Engineer: The target is an MgtC-like C-terminal domain-containing protein from an unclassified Streptomyces, possibly just one domain of it. Its sequence is: MKLRLRRRTRRTTAVVRPVPTHCALQAVCDRRVEKEVRALCFLAFAHTGTRLHSLHTVEPNGSVHVLLRLTLTPDSPAAAALERLVVQLTREPRVRELRWHLHTDRTPPTTP

The starting design is a 68-residue minibinder: FSLEERFSLAEDVFDYIEKNGASREQKEFVLEYIEEIERLAEADGDLRMLRRVRRMKREFKRYVAAHQ

Predicted structure:
Amino acid sequence: MKLRLRRRTRRTTAVVRPVPTHCALQAVCDRRVEKEVRALCFLAFAHTGTRLHSLHTVEPNGSVHVLLRLTLTPDSPAAAALERLVVQLTREPRVRELRWHLHTDRTPPTTP
Amino acid sequence: FSLEERFSLAEDVFDYIEKNGASREQKEFVLEYIEEIERLAEADGDLRMLRRVRRMKREFKRYVAAHQ
Repeated sequence: MKLRLRRRTRRTTAVVRPVPTHCALQAVCDRRVEKEVRALCFLAFAHTGTRLHSLHTVEPNGSVHVLLRLTLTPDSPAAAALERLVVQLTREPRVRELRWHLHTDRTPPTTP
Repeated sequence: FSLEERFSLAEDVFDYIEKNGASREQKEFVLEYIEEIERLAEADGDLRMLRRVRRMKREFKRYVAAHQ
């Protein structure tokens, strides 16, 4: 499984600025590994300078979902940490599903 | 993210580290997080949480000293 941040739009102003990206990651796992998954999510960002926005567990219909939200910038230590975390969780057999979404707050100055 | 939710996460991370080990950077990150909970509990005047997090901080520092 490959995770790549998309190449940024080049149509911004003459000054290139980091654009904050919101990440929402969802891991569906067994109750037995919930705590391990939570710890891995937390520790993945230990030396990135990024603070997690939230890290919650919900149990719809007995299935455990670990939900991580954070803000990162592309090509940052946090973005690299997210890629490593995704690879690590993908390899964990007790994580049945893994989804993640990236959303950028800023609209490029281009014609839609 | 309530104090109780933050404390619970710290407990889970500590349990994980005890079983699996952690790098120096990871240990520092956890300690900073525990200290943040302590500061928040002090600011809120939550004496029960303050006692709990200070106990966890003491235990975590003992772990770090034993597993350099």

What is the site like?

Analyst: It centres on a target helix, where Ala39, Leu40, Phe42, Leu43 and Phe45 form a hydrophobic face beside charged Lys35, Glu36 and Arg38. Loop residues Ala46, Thr50 and Arg51 and a strand from His53 to Leu55 complete it. The binder meets it mainly with its first two helices. All structures and binding outcomes here are computed, not measured.

Engineer: The first trial mutates the binder's Asp12 to Tyr, Val13 to Met, Val30 to Tyr and Tyr33 to Leu. Is it predicted to be stickier?

Analyst: No, far less sticky, and the pose changes. Residue 12 trades the target's Lys35 and a salt bridge with Arg38 for Leu43, while residue 33 moves from Phe42 to Lys35. Met13 keeps valine's partners, and Tyr30 finds no steady contact. The added bulk may disturb the fit, but no single mutation can be blamed.

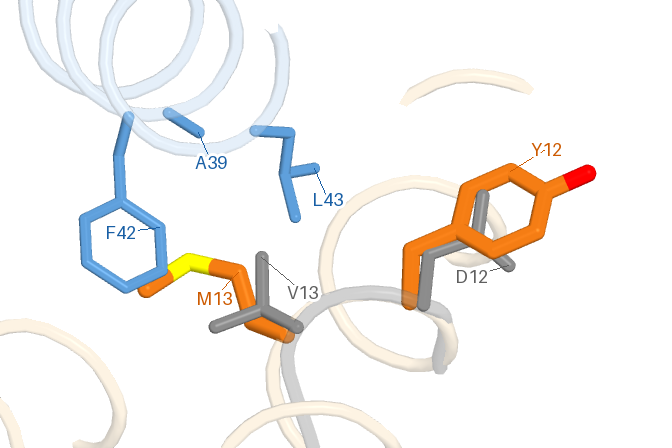
Val13 to Met and Asp12 to Tyr by target Ala39, Phe42 and Leu43, with the old binder overlaid on the new pose, old side chains gray, new ones orange and target residues blue. Here and below, any dashes link polar atoms that lie close in one sampled model; the discussion ignores those that don't recur across predictions.

Engineer: Assume Leu9 to Phe and Glu25 to Arg are introduced. Is binding predicted to drop?

Analyst: Yes, sharply. Phe9 lies against the target's Arg38, Phe42 and Leu55 as leucine does, and residue 25 still touches His47. The binder's Asp12 even gains a salt bridge to Lys35, so the contacts don't explain the loss.

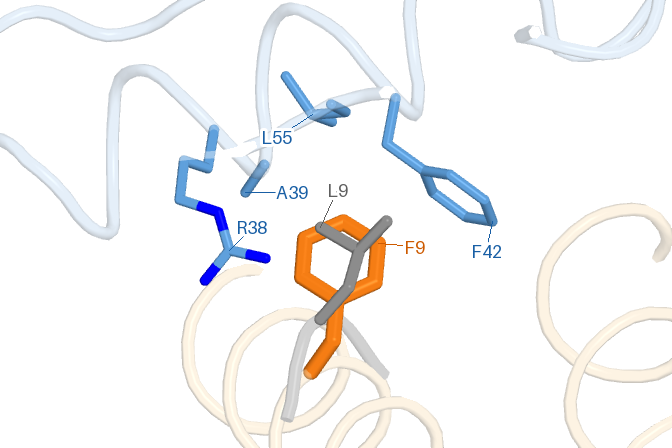
Leu9 to Phe among target Arg38, Ala39, Phe42 and Leu55.

Engineer: Say whether Val13 to Lys with Glu25 to Met is expected to hurt or help.

Analyst: It hurts badly in the prediction, and no reliable pose emerges. Val13 normally nestles among the target's Ala39, Phe42 and Leu43. Burying a charge there is probably costly, though the mutation at 25 may contribute.

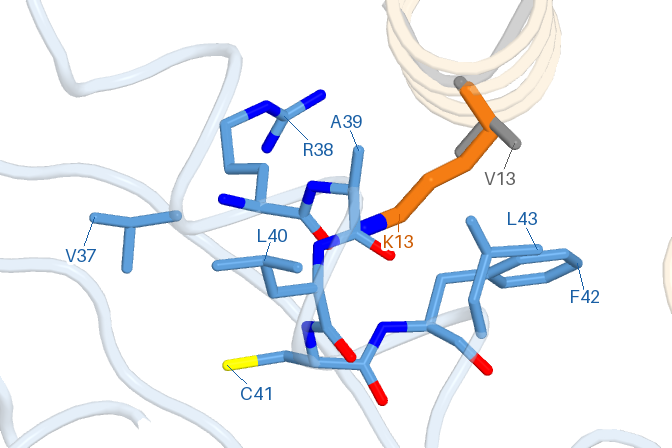
Val13 to Lys, overlaid on the earlier pose, by target Ala39, Phe42 and Leu43.

Engineer: Do Glu5 to Gln and Tyr33 to Ile make the modelled binder stickier?

Analyst: No, much less sticky. Residue 5 loses only a faint touch on the target's His56, and Ile33 still reaches Phe42. A branched side chain may cover that ring less well than a flat aromatic one.

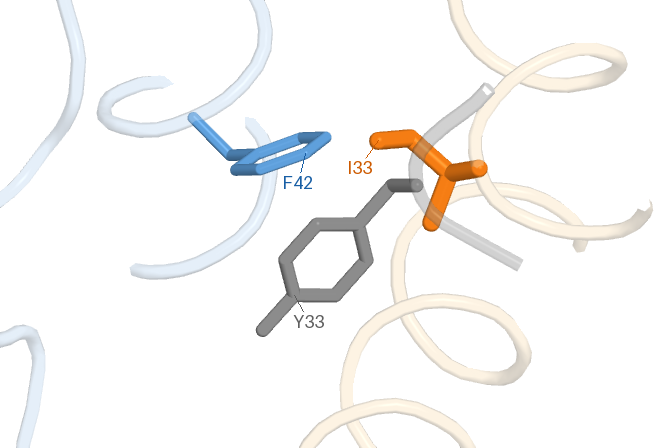
Tyr33 to Ile beside target Phe42.

Engineer: Suppose we make Phe29 to His and Tyr33 to Phe. Does predicted binding fall?

Analyst: No, it rises, and this becomes the template, the design later trials build on. Both positions keep rings against the target's Phe42. His29 also retains Ala46, though not Phe45 in this model. Shedding tyrosine's hydroxyl may suit the hydrophobic surface, but the two mutations aren't separated.

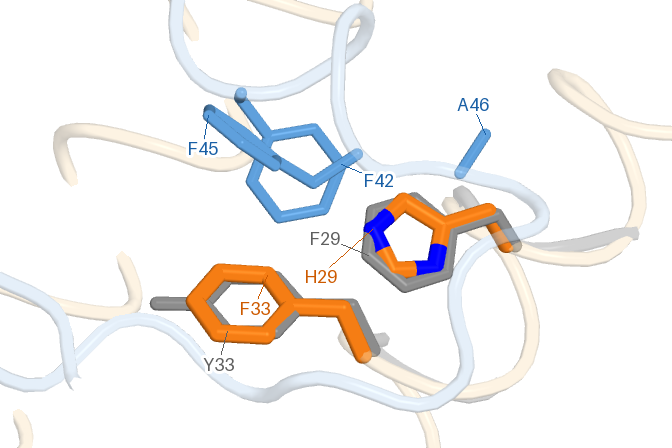
Phe29 to His and Tyr33 to Phe by target Phe42, Phe45 and Ala46.

Engineer: Do Phe1 to Met, Val30 to Thr, Ala43 to Arg and Tyr63 to Trp hurt or help?

Analyst: They are predicted to help, and all four enter the template. Met1 touches only the target's Ser54, where phenylalanine also reaches His53 and Leu55. Thr30, like valine, just grazes Phe42 and Leu43, and the binder's Arg43 and Trp63 make no lasting contact. These contacts don't account for the gain.

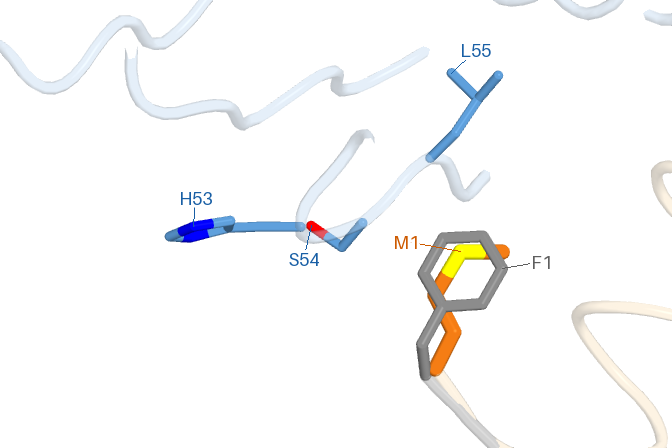
Phe1 to Met beside target His53, Ser54 and Leu55.

Engineer: Is the binder expected to be stickier with Tyr16 to Trp, Glu25 to Arg, His29 to Met and Phe33 to Leu?

Analyst: No, far less so. Trp16 keeps tyrosine's partners, the target's Glu36, Ala39, Leu40 and Leu43, and Arg25 settles against Ala46 and His47. Met29 misses Phe45, which His29 reaches in the current template, while Leu33 stays on Phe42. Removing both rings beside Phe42 is one plausible cause.

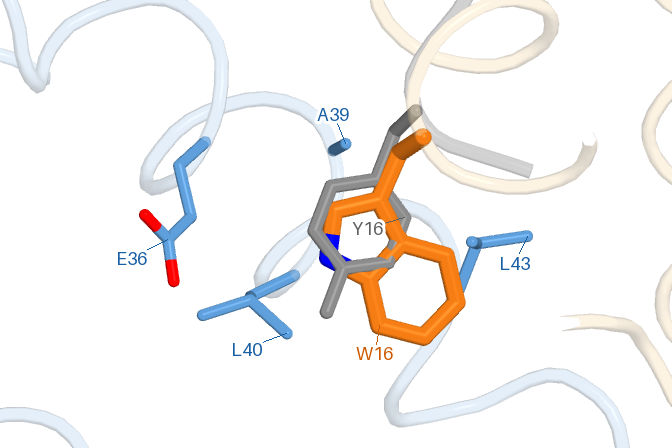
Tyr16 to Trp against target Glu36, Ala39, Leu40 and Leu43.

Engineer: Assume Asp12 to Ala and Lys27 to Leu. Is binding predicted to drop?

Analyst: No, it stays about level, and the template is unchanged. Ala12 still touches the target's Lys35 but cannot form a salt bridge with Arg38, which instead hydrogen-bonds to the binder's Ser8. His29 slips off Phe45, and residue 27 has no steady contact either way. The salt bridge seems dispensable, perhaps because serine compensates.

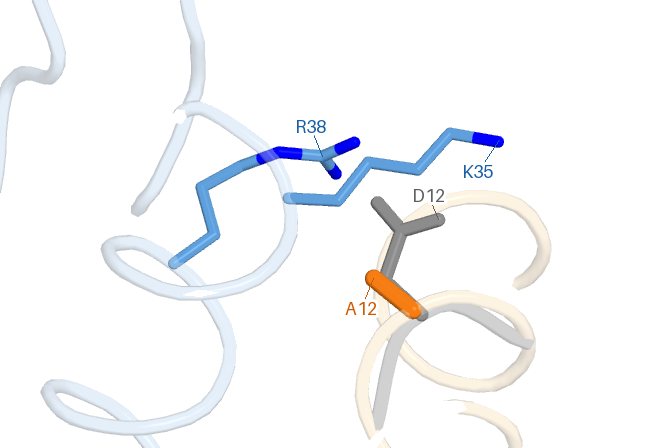
Asp12 to Ala near target Lys35 and Arg38.

Engineer: Say whether Leu9 to Phe with Tyr16 to Trp hurts or helps.

Analyst: It hurts predicted binding greatly. Both larger side chains keep their partners, and Asp12 gains a salt bridge to the target's Lys35. Yet Met1 leaves the target's Ser54 and His29 leaves its Phe45, suggesting that extra bulk shifts the binder.

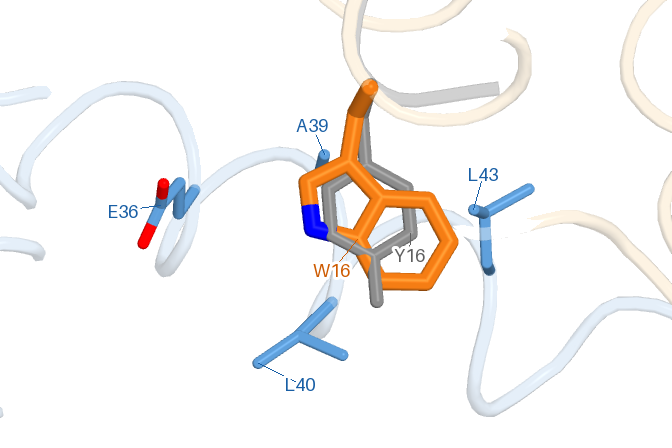
Tyr16 to Trp beside target Glu36, Ala39, Leu40 and Leu43.

Engineer: Do His29 to Phe and Trp63 to Tyr give a stickier binder in the model?

Analyst: No, about equally sticky, so the template stands. Phe29 meets the target's Phe42, Phe45 and Ala46 just as histidine does, and residue 63 remains off the interface. Either ring appears to serve at 29.

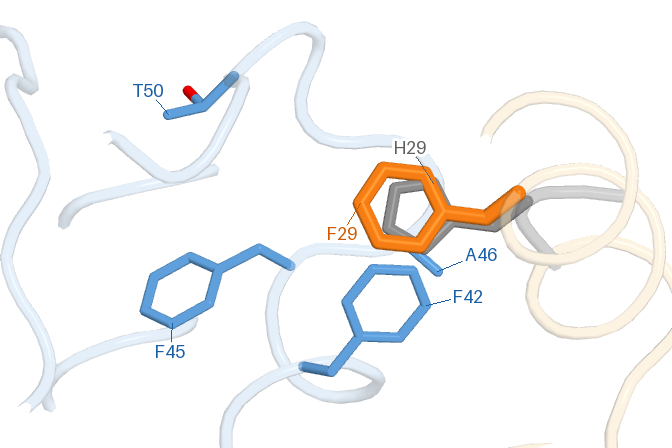
His29 to Phe by target Phe42, Phe45, Ala46 and Thr50.

Engineer: With Asp12 to Tyr and Ile17 to Val, should we expect binding to drop?

Analyst: Yes, a large drop is predicted. Tyr12 rests on the target's Lys35 and Arg38 without the salt bridge, and the shorter Val17 still touches Leu43. Since alanine is tolerated at 12, tyrosine's bulk or thinner packing at 17 seems a likelier cause than the lost charge.

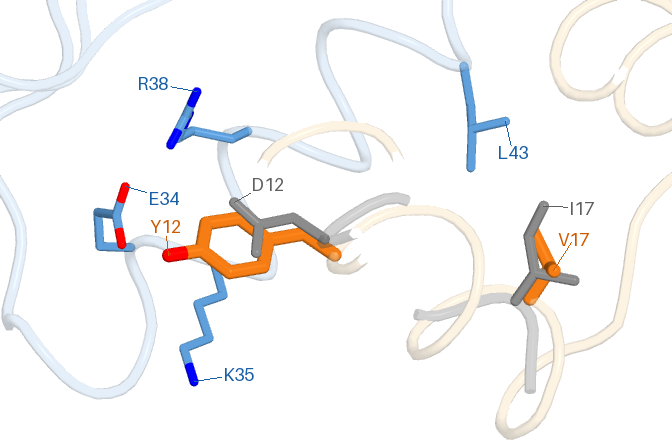
Asp12 to Tyr and Ile17 to Val near target Lys35, Arg38 and Leu43.

Engineer: Would Met1 to Leu with His29 to Asn hurt or help?

Analyst: It is predicted to hurt a great deal. Leu1 loses the target's Ser54, and Asn29 keeps Ala46 but neither Phe42 nor Phe45. A small amide probably cannot stand in for a ring against those phenylalanines.

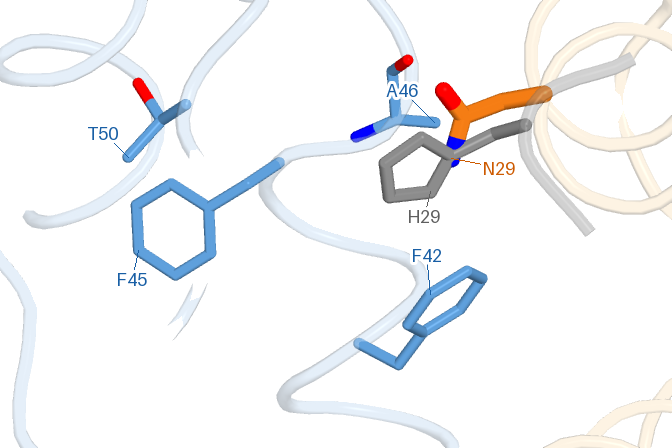
His29 to Asn by target Phe42, Phe45, Ala46 and Thr50.

Engineer: Do Tyr16 to Leu, His29 to Phe, Phe33 to Ile and the binder's Glu36 to Ile raise predicted stickiness?

Analyst: No, it falls steeply, and the binder can't be placed with confidence. The mutations remove the rings at 16 and 33, along with the acid that forms the template's salt bridge to the target's Arg51. Phe29 is tolerated in an earlier trial, so the other three are likelier causes.

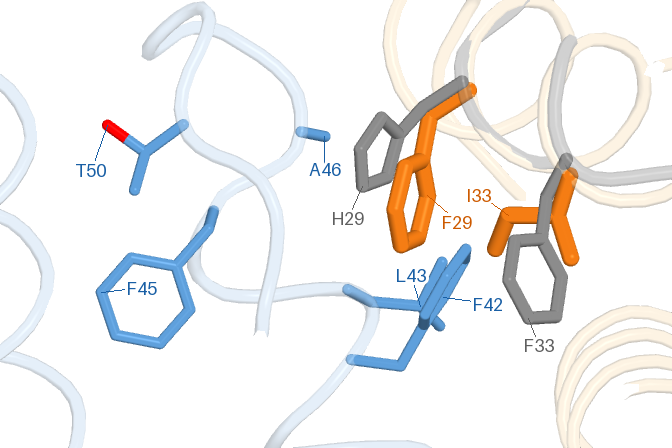
His29 to Phe and Phe33 to Ile, overlaid on the earlier pose, near target Phe42, Phe45 and Ala46.

Engineer: Assume Asp12 to His, Gln26 to Arg, Phe33 to Leu and Glu36 to Met. Does computed binding drop?

Analyst: Yes, severely, with no trustworthy pose. The acids that pair with the target's Arg38 and Arg51 are gone, as is a ring on Phe42, and a charge replaces the glutamine lying against Leu43. Any of these could matter.

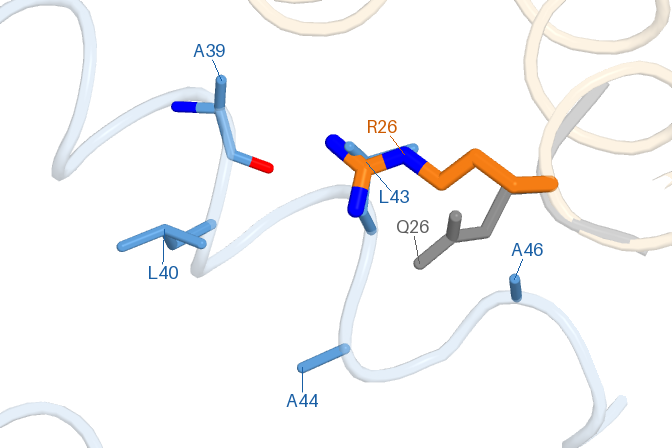
Gln26 to Arg, overlaid on the earlier pose, near target Leu40, Leu43 and Ala46.

Engineer: Say whether Met1 to Ile, Tyr16 to Glu, Ile17 to Val and Phe33 to His hurt or help.

Analyst: They hurt heavily in the model. Glu16 gives up the target's Leu40 and Leu43, keeps Ala39, and brings its negative charge near the target's Glu36, which probably repels it. Val17 and His33 keep their partners, but Ile1 loses Ser54 and His29 loses Phe45.

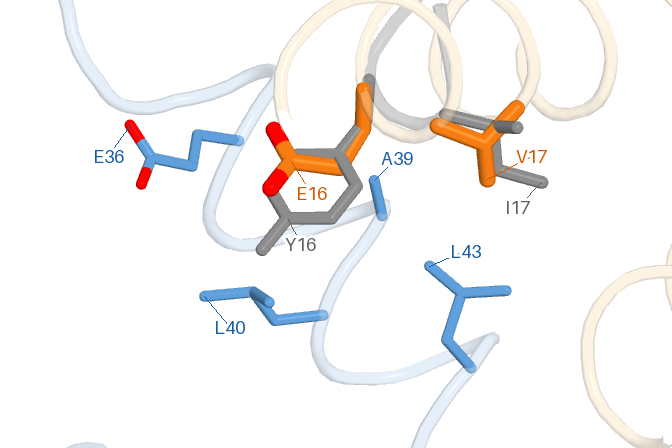
Tyr16 to Glu and Ile17 to Val by target Glu36, Ala39, Leu40 and Leu43.

Engineer: Are His29 to Ile and Glu36 to Trp predicted to make the binder stickier?

Analyst: No, much less sticky. Ile29 holds the target's Phe42 and Ala46 but not Phe45. Trp36 forfeits the salt bridge to Arg51 without finding another partner, and Met1 comes off Ser54. Losing the ring, the acid or both could be responsible.

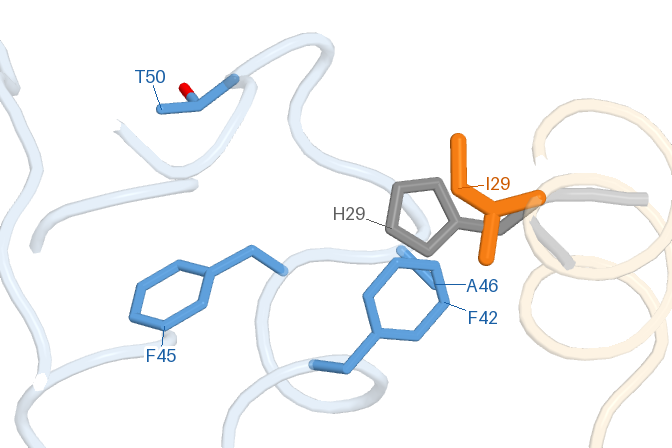
His29 to Ile by target Phe42, Phe45, Ala46 and Thr50.

Engineer: Which design comes out best overall?

Analyst: The template from the sixth trial, carrying Met1, His29, Thr30, Phe33, Arg43 and Trp63. It is predicted to bind far better than the start, with a confidently modelled interface. Its sequence is: MSLEERFSLAEDVFDYIEKNGASREQKEHTLEFIEEIERLAERDGDLRMLRRVRRMKREFKRWVAAHQ

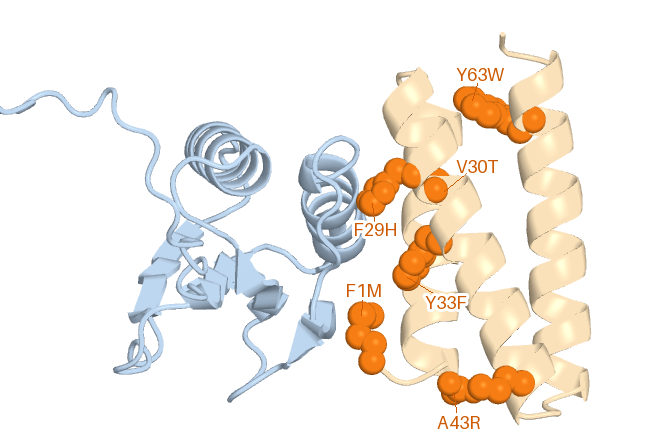
The final complex, with the target pale blue, the binder pale orange and side chains that differ from the start as orange spheres.

Engineer: What does this target want from a binder?

Analyst: The predictions favor close hydrophobic packing around the target's Phe42 and Leu43. On the binder's first helix, that means aliphatic Leu9, Val13 and Ile17, plus Tyr16 spanning the target's Glu36 to Leu43. On the second, they favor neutral Gln26, histidine or phenylalanine at 29, and phenylalanine at 33. At the edges, they favor a small residue at 12, aspartate or alanine, and glutamate at 36 facing the target's Arg51.

They disfavor extra bulk at 9, 12 and 16, charge at 13 or 16, and non-aromatic side chains at 29 and 33. Every trial combines mutations, so each of these preferences is an inference.